# Mutating an antibody against an XRE family transcriptional regulator

The target is an XRE family transcriptional regulator, or possibly one domain of it. The site is a helical surface near its C-terminus that includes a short loop.

Target sequence: MKFATWLRRKRESLSYTQAFVAKNLGVTRQAIVRWENANTRPNYEMLLRLLDFYGCSNDEILEFLNTIRI

Starting antibody Fv: VH: EVQLVESGAEVKKPGASVKVSCKASGYTFTYYPMTWVRQAPGQGLEWMGWIDARRRKINYAQRLQGRVTMTTDTSTSTAYMELRSLRSDDTAVYYCARQPRLVSSSYDNRGAPWGQGTLVTVSS VL: DIQMTQSPSSLSASVGDRVTITCRASQSVFIFLNWYQQKPGKAPKLLISAIDFLRSGVPSRFSGSGSGTDFTLTISSLQPDDFATYYCQQTVSSSWTFGQGTKLEIK

Backbone model:
């Protein structure tokens, strides 16, 4: 599963809007759009904050990290 | 306040089974997988497995594969761990623990809540 | 399984000492490394996750460091409340494992 697709699916599974996520992370909505369209990636610290905000379990984080081949 | 309350101590004979319950309160039960850890007297911690009710996923320790079953009842916010074909070296305190977030503390009650532990004694 | 080996198995120290406990993994665990504190008769308490992330309510004298296979828990100035057994844990593999524990005793 691709990085951007995974992020979008996870946000949608929680019924969160891009604006809501952006507000809670202190970034612009456009930053979320760019991440979910594979235009840019969040840095490592921001990615961990995003995964925390989405309430990801250990297994979910491992699945995601395997997608981006860290 | 987050609480995990386990069922009472049990004494079993070799070959029997035991089912330990863990009732959760103070949080949304399905938002966190439940982890089971045991500790034999005077010994270290041994991870047994976890169950994620929301994602319908389970993962067991290799050493226990085939002997352990973990289940949940979401209507009562209760996790269960059943260990079959008991042996004397299964004598231990059995803990349930809510799986913590990797970096978040927003829902972690100062380092993740654990049950009080359930002593299971297996003796002939 | 990934074997987690702690050193030392036990140590004695005085209040105010700087204490260092090490944990070595048999293969890389990336960032999936936790530290727990356990006192007799009590359930373990998570102190640190992701190598160096201090959990809420844990005193700042606790810190974690390391990478890959070699990790360290440090207590900068030991307090009476810190006498306990400490465990590292990896959560990178399908079968999680704890180190064997390090017992910290009062000198």
């Amino acid at each position: 599963m691709k990085f951007a697709t995974w992020l979008r699916r996870k946000r949608e599974s929680l019924s969160y809007t891009q604006a809501f996520v952006a507000k809670n992370l202190g970034v612009t909505r456009q930053a979320i759009v760019r991440w979910e369209n594979a235009n840019t990636r969040p840095n490592y610290e921001m990615l961990l904050r995003l995964l925390d905000f989405y309430g990801c379990s250990n297994d979910e984080i491992l699945e995601f990290l395997n997608t981006i081949r860290i | 306040e987050v609480q995990l309350v386990e069922s009472g101590a049990e004494v079993k004979k070799p070959g029997a089974s035991v089912k330990v319950s863990c009732k959760a309160s103070g949080y949304t039960f399905t938002y966190y997988p439940m982890t089971w850890v045991r500790q034999a007297p005077g010994q270290g911690l041994e991870w047994m497995g976890w169950i994620d009710a929301r994602r319908r996923k389970i993962n067991y320790a290799q050493r226990l594969q085939g002997r352990v079953t973990m289940t949940t009842d979401t209507s009562t916010s209760t996790a269960y761990m059943e260990l079959r074909s008991l042996r004397s070296d299964d004598t231990a305190v059995y803990y349930c623990a809510r799986q913590p977030r990797l970096v978040s503390s927003s829902y972690d009650n100062r380092g993740a809540p654990w049950g009080q532990g359930t002593l299971v004694t297996v003796s002939s | 399984d990934i074997q987690m080996t702690q050193s030392p198995s036990s140590l004695s120290a005085s209040v105010g000492d700087r204490v260092t406990i090490t944990c070595r993994a048999s293969q890389s665990v990336f960032i999936f490394l936790n530290w727990y504190q356990q006192k007799p008769g009590k359930a373990p308490k998570l102190l640190i996750s992701a190598i160096d992330f201090l959990r809420s309510g844990v005193p700042s004298r606790f810190s974690g460091s390391g990478s890959g296979t070699d990790f360290t828990l440090t207590i900068s100035s030991l307090q009476p409340d810190d006498f306990a057994t400490y465990y590292c844990q990896q959560t990178v593999s399908s079968s999680w494992t704890f180190g064997q524990g390090t017992k910290l005793e009062i000198k």

Every structure here is computed, and each effect rests on a model's assessment of the interface, not on measurement. Antibody residues are marked HC (heavy chain) or LC (light chain), and unmarked residues are the target's. Numbering is sequential along each chain. Each variant is made from, and compared with, the best design so far, called the template.

1. HC Y31 grazes G55, LC F32 rests on N58, I61, L62 and L65, and LC T91 hydrogen-bonds to N58. True or false: HC Y31F + LC F32S + LC T91D changes predicted binding very little? False; it deteriorates sharply, with no reliable pose. Losing an aromatic cover for hydrophobic residues could explain this, but the mutations are not separated.

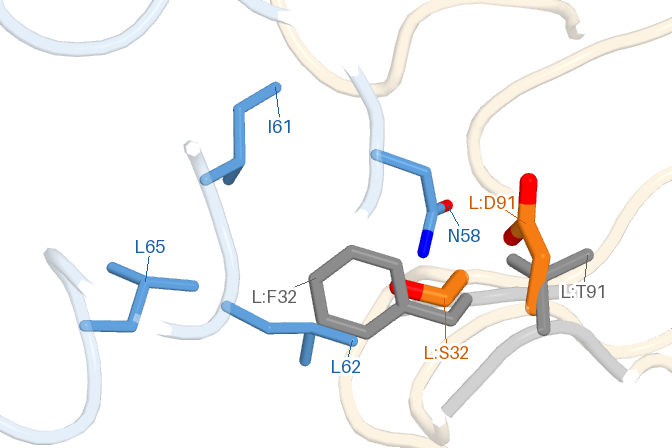
LC F32S + LC T91D overlaid on the template's pose near N58, I61, L62 and L65, with old side chains gray, new ones orange and target residues blue. Dashes in these pictures mark polar contacts in a single prediction; a bond that most other predictions lack is treated as absent in the text.

2. HC P33, in CDR-H1, lies against S57. What verdict describes the predicted binding consequence of HC P33N? Decline. The model cannot place the antibody with confidence, perhaps because proline's rigid ring helps shape this loop.

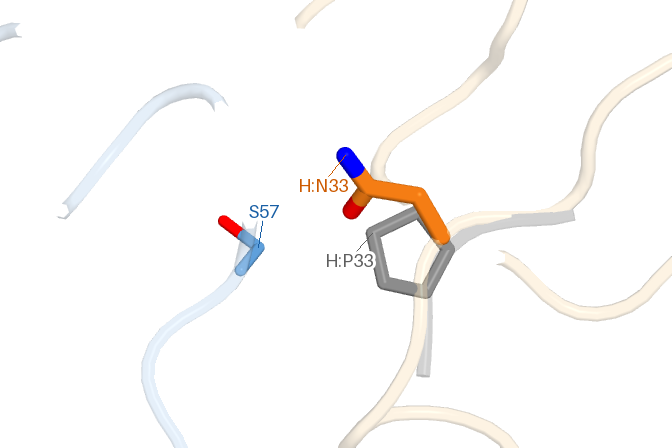
HC P33N beside S57, overlaid on the template's pose.

3. HC Q99 hydrogen-bonds to the N58 backbone, HC S104 hydrogen-bonds to D52, and LC V92 brushes L62. What is your best estimate: does HC Q99K + HC S104N + LC V92P strengthen, weaken or preserve binding? It weakens it greatly, by this estimate, and the pose is uncertain. Disturbed hydrogen bonds or a proline-constrained CDR-L3 could be responsible.

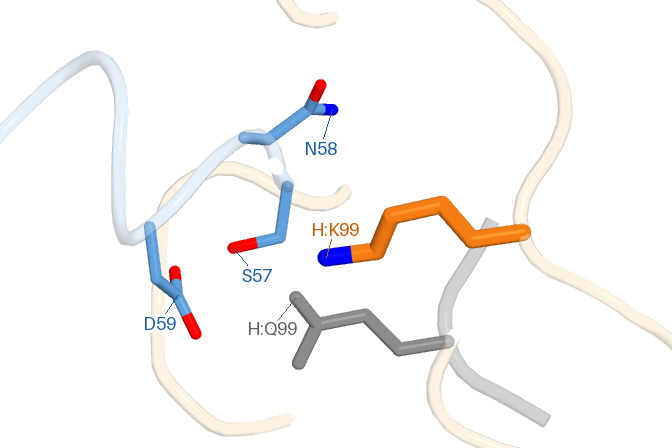
HC Q99K near S57, N58 and D59.

4. Consider LC W96I, which replaces a CDR-L3 ring lying against N58. Does it raise, lower or preserve predicted binding? It lowers it, leaving no dependable pose. Branched isoleucine may be a poor substitute for a broad, flat ring.

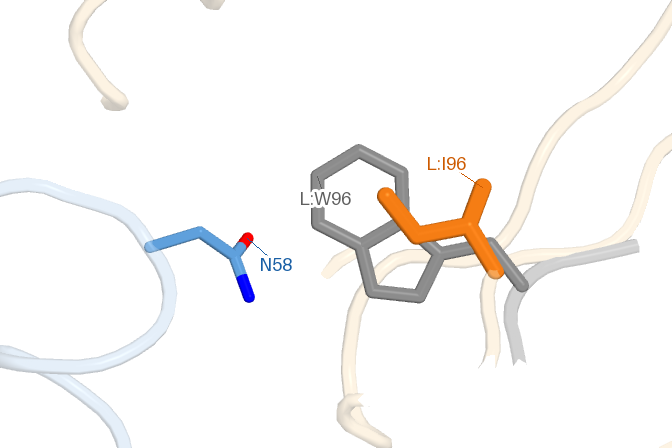
LC W96I beside N58, overlaid on the template's pose.

5. LC T91 hydrogen-bonds to N58 through both backbone and side chain. Is the LC T91K variant predicted to bind worse? Yes, far worse, with no trustworthy placement. A long, charged lysine probably cannot fit where a small hydroxyl-bearing residue meets N58.

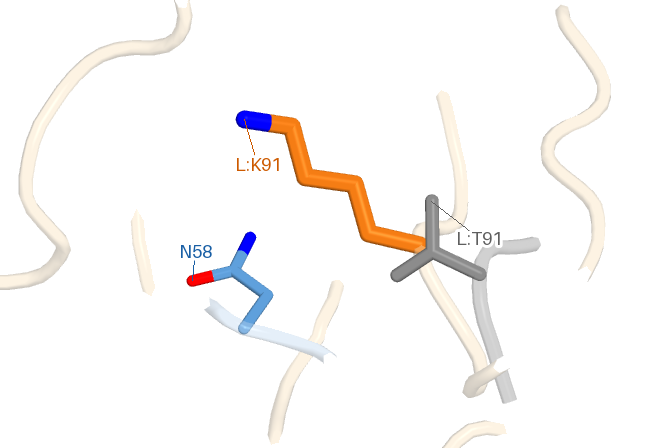
LC T91K beside N58.

6. HC R54, in CDR-H2, forms a salt bridge with E60 but sits near the like-charged K10. True or false: HC R54S changes predicted binding very little? False; it deteriorates, and the pose is unresolved. Arginine's reach and charge apparently outweigh any repulsion from K10.

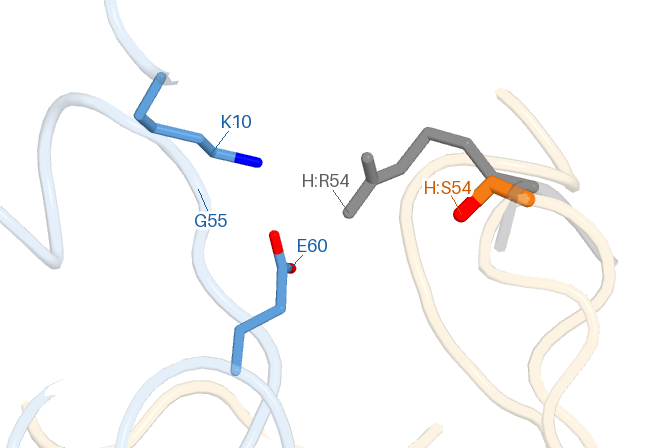
HC R54S near K10, G55 and E60, overlaid on the template's pose.

7. LC F30, in CDR-L1, leans on Y44 and L65. What does LC F30Y do to predicted binding? Decline. No convincing pose emerges. The added hydroxyl may crowd this spot or be buried without a partner.

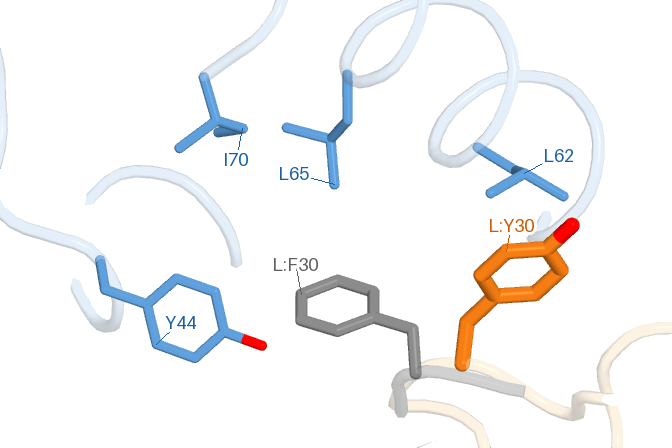
LC F30Y near Y44, L62, L65 and I70.

8. HC R55 hydrogen-bonds to S57, lies against D59 and E60, and forms salt bridges with D59 and E63. Would you estimate that HC R55L strengthens, weakens or preserves binding? It roughly preserves it, by this estimate. Leucine keeps only the E60 contact, and LC F30 leaves Y44. The salt bridges seem dispensable, perhaps because water competes for them. The template is unchanged.

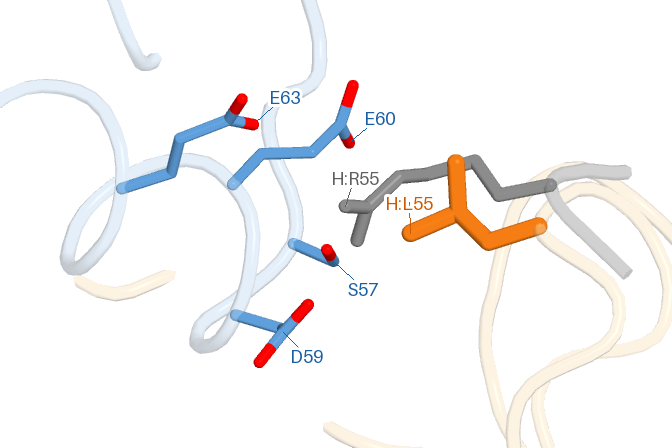
HC R55L near S57, D59, E60 and E63.

9. Consider HC V103L, at a CDR-H3 position touching L48 and D52. Does it raise, lower or preserve predicted binding? It raises it. Leucine keeps both contacts, reaches R49 and adds a backbone hydrogen bond to D52. The longer side chain probably covers this helix more fully. This variant becomes the template.

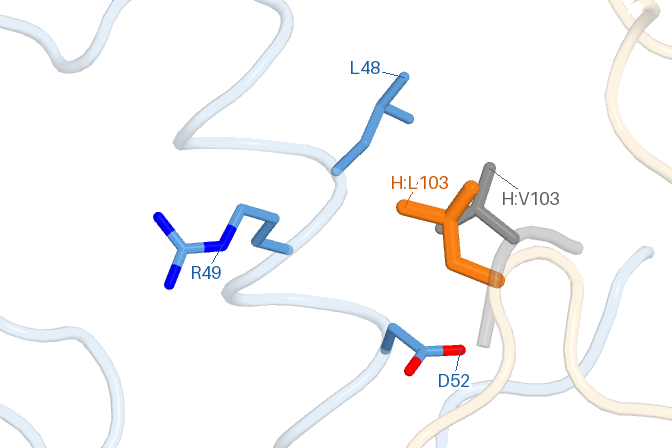
HC V103L near L48, R49 and D52.

10. HC R101, in CDR-H3, rests on G55 and hydrogen-bonds to its backbone. Is HC R101K predicted to bind worse? Yes, far worse, with no credible pose. Lysine keeps the charge, so this template may depend on arginine's reach or hydrogen-bonding geometry.

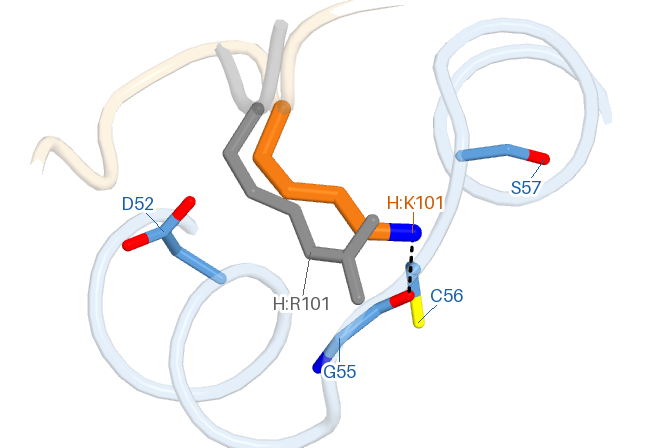
HC R101K near D52, G55, C56 and S57.

11. HC R101 holds G55, LC F30 now leans on L65, and LC W96 lies against N58. True or false: HC R101K + LC F30H + LC W96Y changes predicted binding very little? False; it deteriorates sharply, and placement is uncertain. HC R101K alone suffices for such a drop, so little is learned about the other mutations.

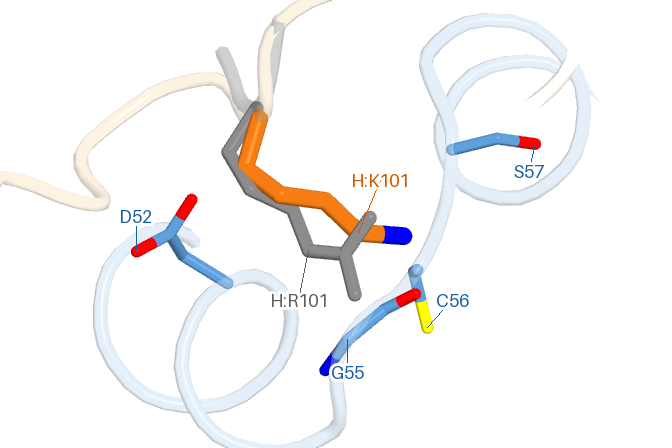
HC R101K near D52, G55, C56 and S57, overlaid on the template's pose.

12. LC A50, in CDR-L2, has no lasting target contact. Which word sums up the predicted effect of LC A50V on binding? Decline. Valine finds no steady partner either, but the antibody shifts. HC R54 gains Y16 and HC R55 bonds to the G55 backbone while nearing K10, whereas HC P33 loses S57 and HC W50 loses D59. The effect appears indirect.

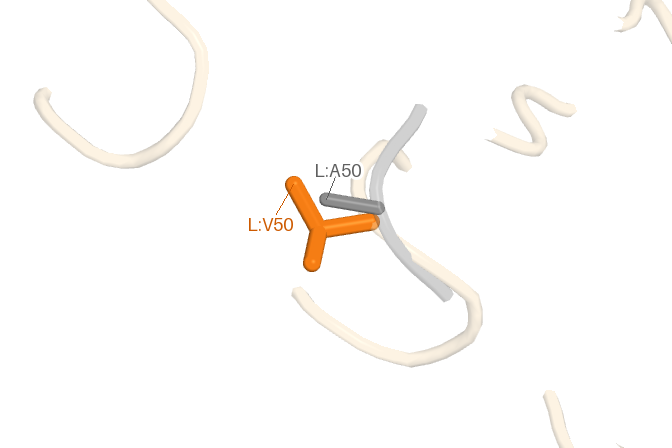
LC A50V, with no target residue close enough to draw.

13. HC R101 bonds to the G55 backbone, while LC D52 has no lasting target contact. By your best estimate, does HC R101K + LC D52E strengthen, weaken or preserve binding? It strengthens it greatly, by this estimate. In a shifted pose, HC K101 rests on the target's D52 and bonds to its backbone, while LC E52 grazes Y44. HC L102 gains L48 and a backbone hydrogen bond to D52, and HC R55 bonds to the G55 backbone. HC P33 and HC W50 lose their contacts. Lysine seems to suit this new arrangement, although the faint LC E52 contact does not explain the reversal, and LC D52E is untested alone. The pair joins the template.

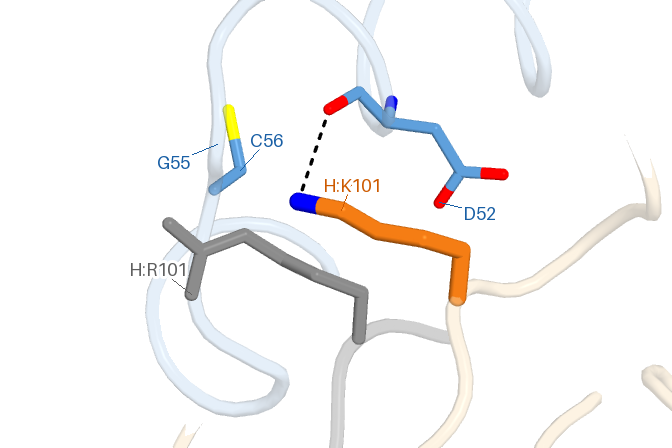
HC R101K near the target's D52, G55 and C56.

14. Consider HC L103A + LC I31T. HC L103 covers L48 and R49 and bonds to D52 through its backbone, while LC I31 touches L65. Does the pair raise, lower or preserve predicted binding? It lowers it greatly, leaving no reliable pose. Both mutations remove hydrophobic bulk, so either could be responsible.

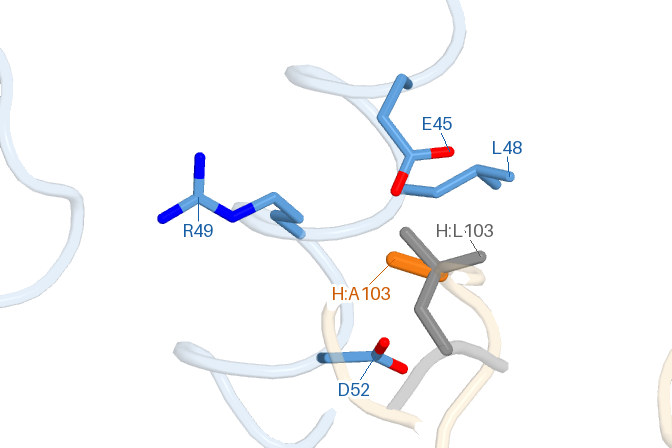
HC L103A near E45, L48, R49 and D52.

15. HC L102 nestles against L48, D52 and I61, LC F32 covers N58, I61 and L62, and LC T91 bonds to N58. Is HC L102A + LC F32L + LC T91S predicted to bind worse? Yes, far worse, and the pose is unresolved. Shrinking both side chains around I61 plausibly hollows out the interface, though no mutation is isolated.

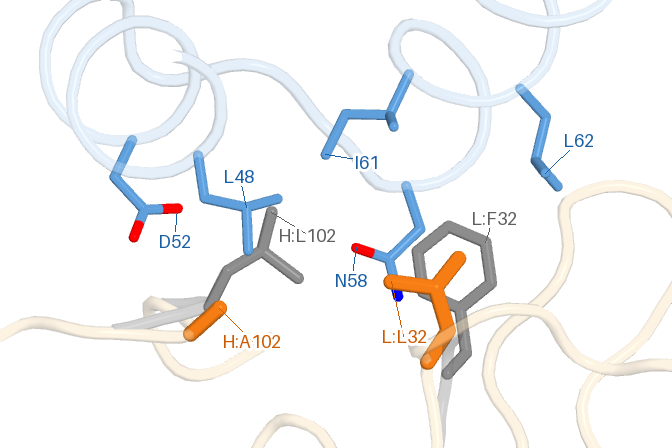
HC L102A + LC F32L near L48, D52, N58, I61 and L62.

16. HC Y107 touches N24 and bonds to the K23 backbone, while LC T91 bonds to N58. True or false: HC Y107L + LC T91S changes predicted binding very little? True. Leucine has no steady contact, and serine keeps only the backbone hydrogen bond. The lost contacts seem optional, which points to the other two mutations in variant 15. The template stays.

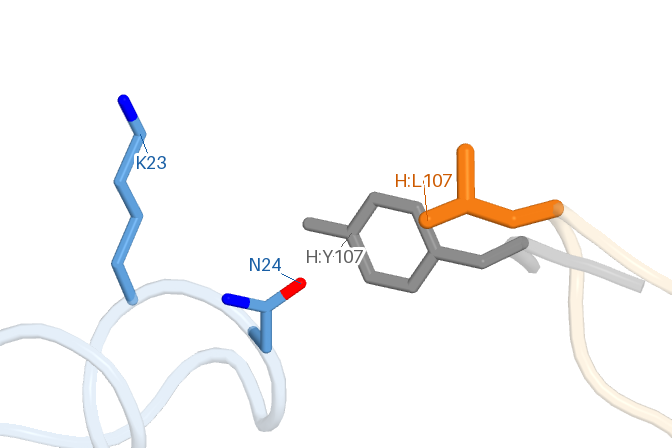
HC Y107L near K23 and N24.

17. LC F30 now rests on L62, LC A50 grazes L48, and LC W96 only brushes N58. What verdict describes the predicted binding consequence of LC F30H + LC A50V + LC W96Y? Improvement. LC H30 keeps L62, LC Y96 still brushes N58, and LC V50 settles against L48. The pose from variant 13 may give valine a hydrophobic partner it lacked in variant 12, but the credit cannot be divided. All three join the template.

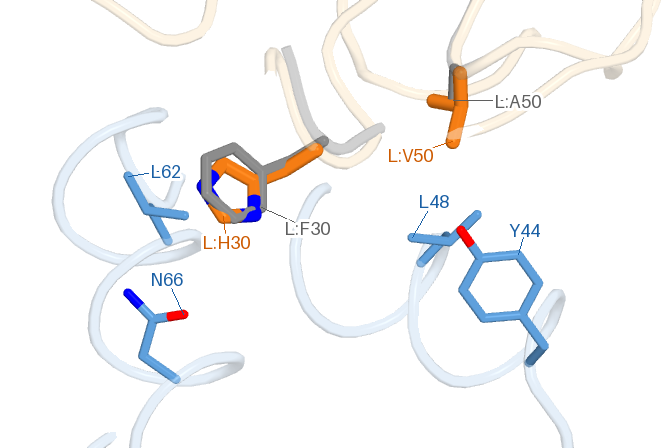
LC F30H + LC A50V near Y44, L48, L62 and N66.

18. LC F53, in CDR-L2, lies across Y44, E45 and L48. Would you estimate that LC F53D strengthens, weakens or preserves binding? It weakens it greatly, by this estimate. Aspartate makes no lasting contact, and the pose shifts, breaking the links of HC R54 to G55, HC R55 to S57 and HC K101 to D52. A small acid probably suits neither the hydrophobic surface nor the nearby E45.

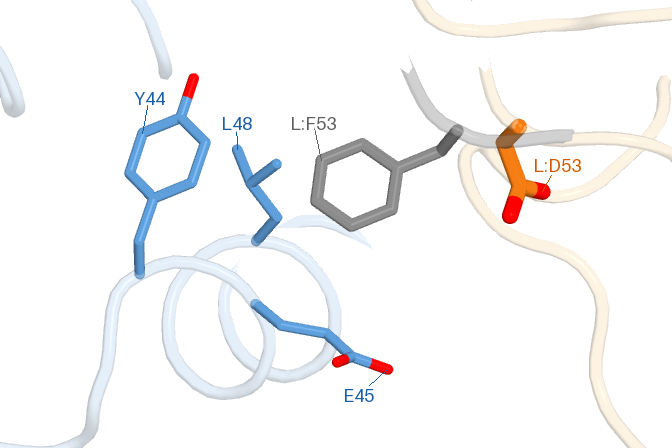
LC F53D near Y44, E45 and L48.

The best design is variant 17, carrying HC R101K + HC V103L + LC F30H + LC A50V + LC D52E + LC W96Y. It has a confidently modelled interface and is predicted to bind far better than the starting antibody.

Final sequence: VH: EVQLVESGAEVKKPGASVKVSCKASGYTFTYYPMTWVRQAPGQGLEWMGWIDARRRKINYAQRLQGRVTMTTDTSTSTAYMELRSLRSDDTAVYYCARQPKLLSSSYDNRGAPWGQGTLVTVSS VL: DIQMTQSPSSLSASVGDRVTITCRASQSVHIFLNWYQQKPGKAPKLLISVIEFLRSGVPSRFSGSGSGTDFTLTISSLQPDDFATYYCQQTVSSSYTFGQGTKLEIK

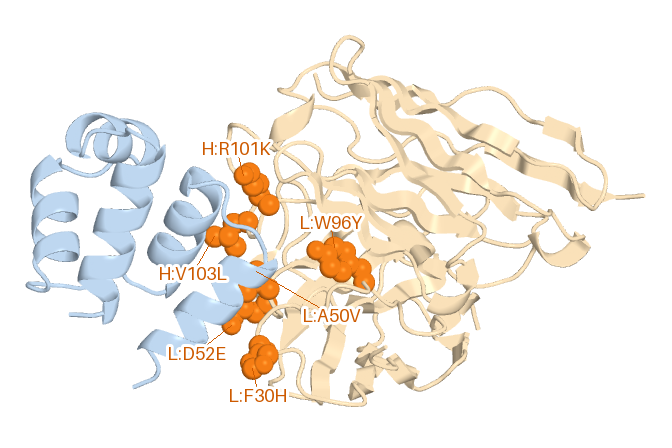
The final complex, with the target pale blue, the antibody pale orange and side chains that differ from the start as orange spheres.

The predictions favor hydrophobic cover for Y44, L48, I61, L62 and L65: leucines at HC 102 and 103, phenylalanines at LC 32 and 53, isoleucine at LC 31 and, in the final pose, valine at LC 50. The evidence is most direct for HC L103 and LC F53, each tested alone.

Around this patch, they favor hydrogen bonds from CDR-H3 to D52 and R49, an arginine at HC 54 that can reach the G55 loop, and threonine or serine at LC 91 facing N58. The starting salt bridges of HC R55 and the contacts of HC Y107 appear to matter less.

They disfavor shrinking the hydrophobic side chains, introducing charge at LC 53 or 91, and placing tyrosine at LC 30 or isoleucine at LC 96 in the starting design. HC R101K and LC A50V are best avoided in isolation, since each is favored only alongside the mutations that accompany the shifted pose.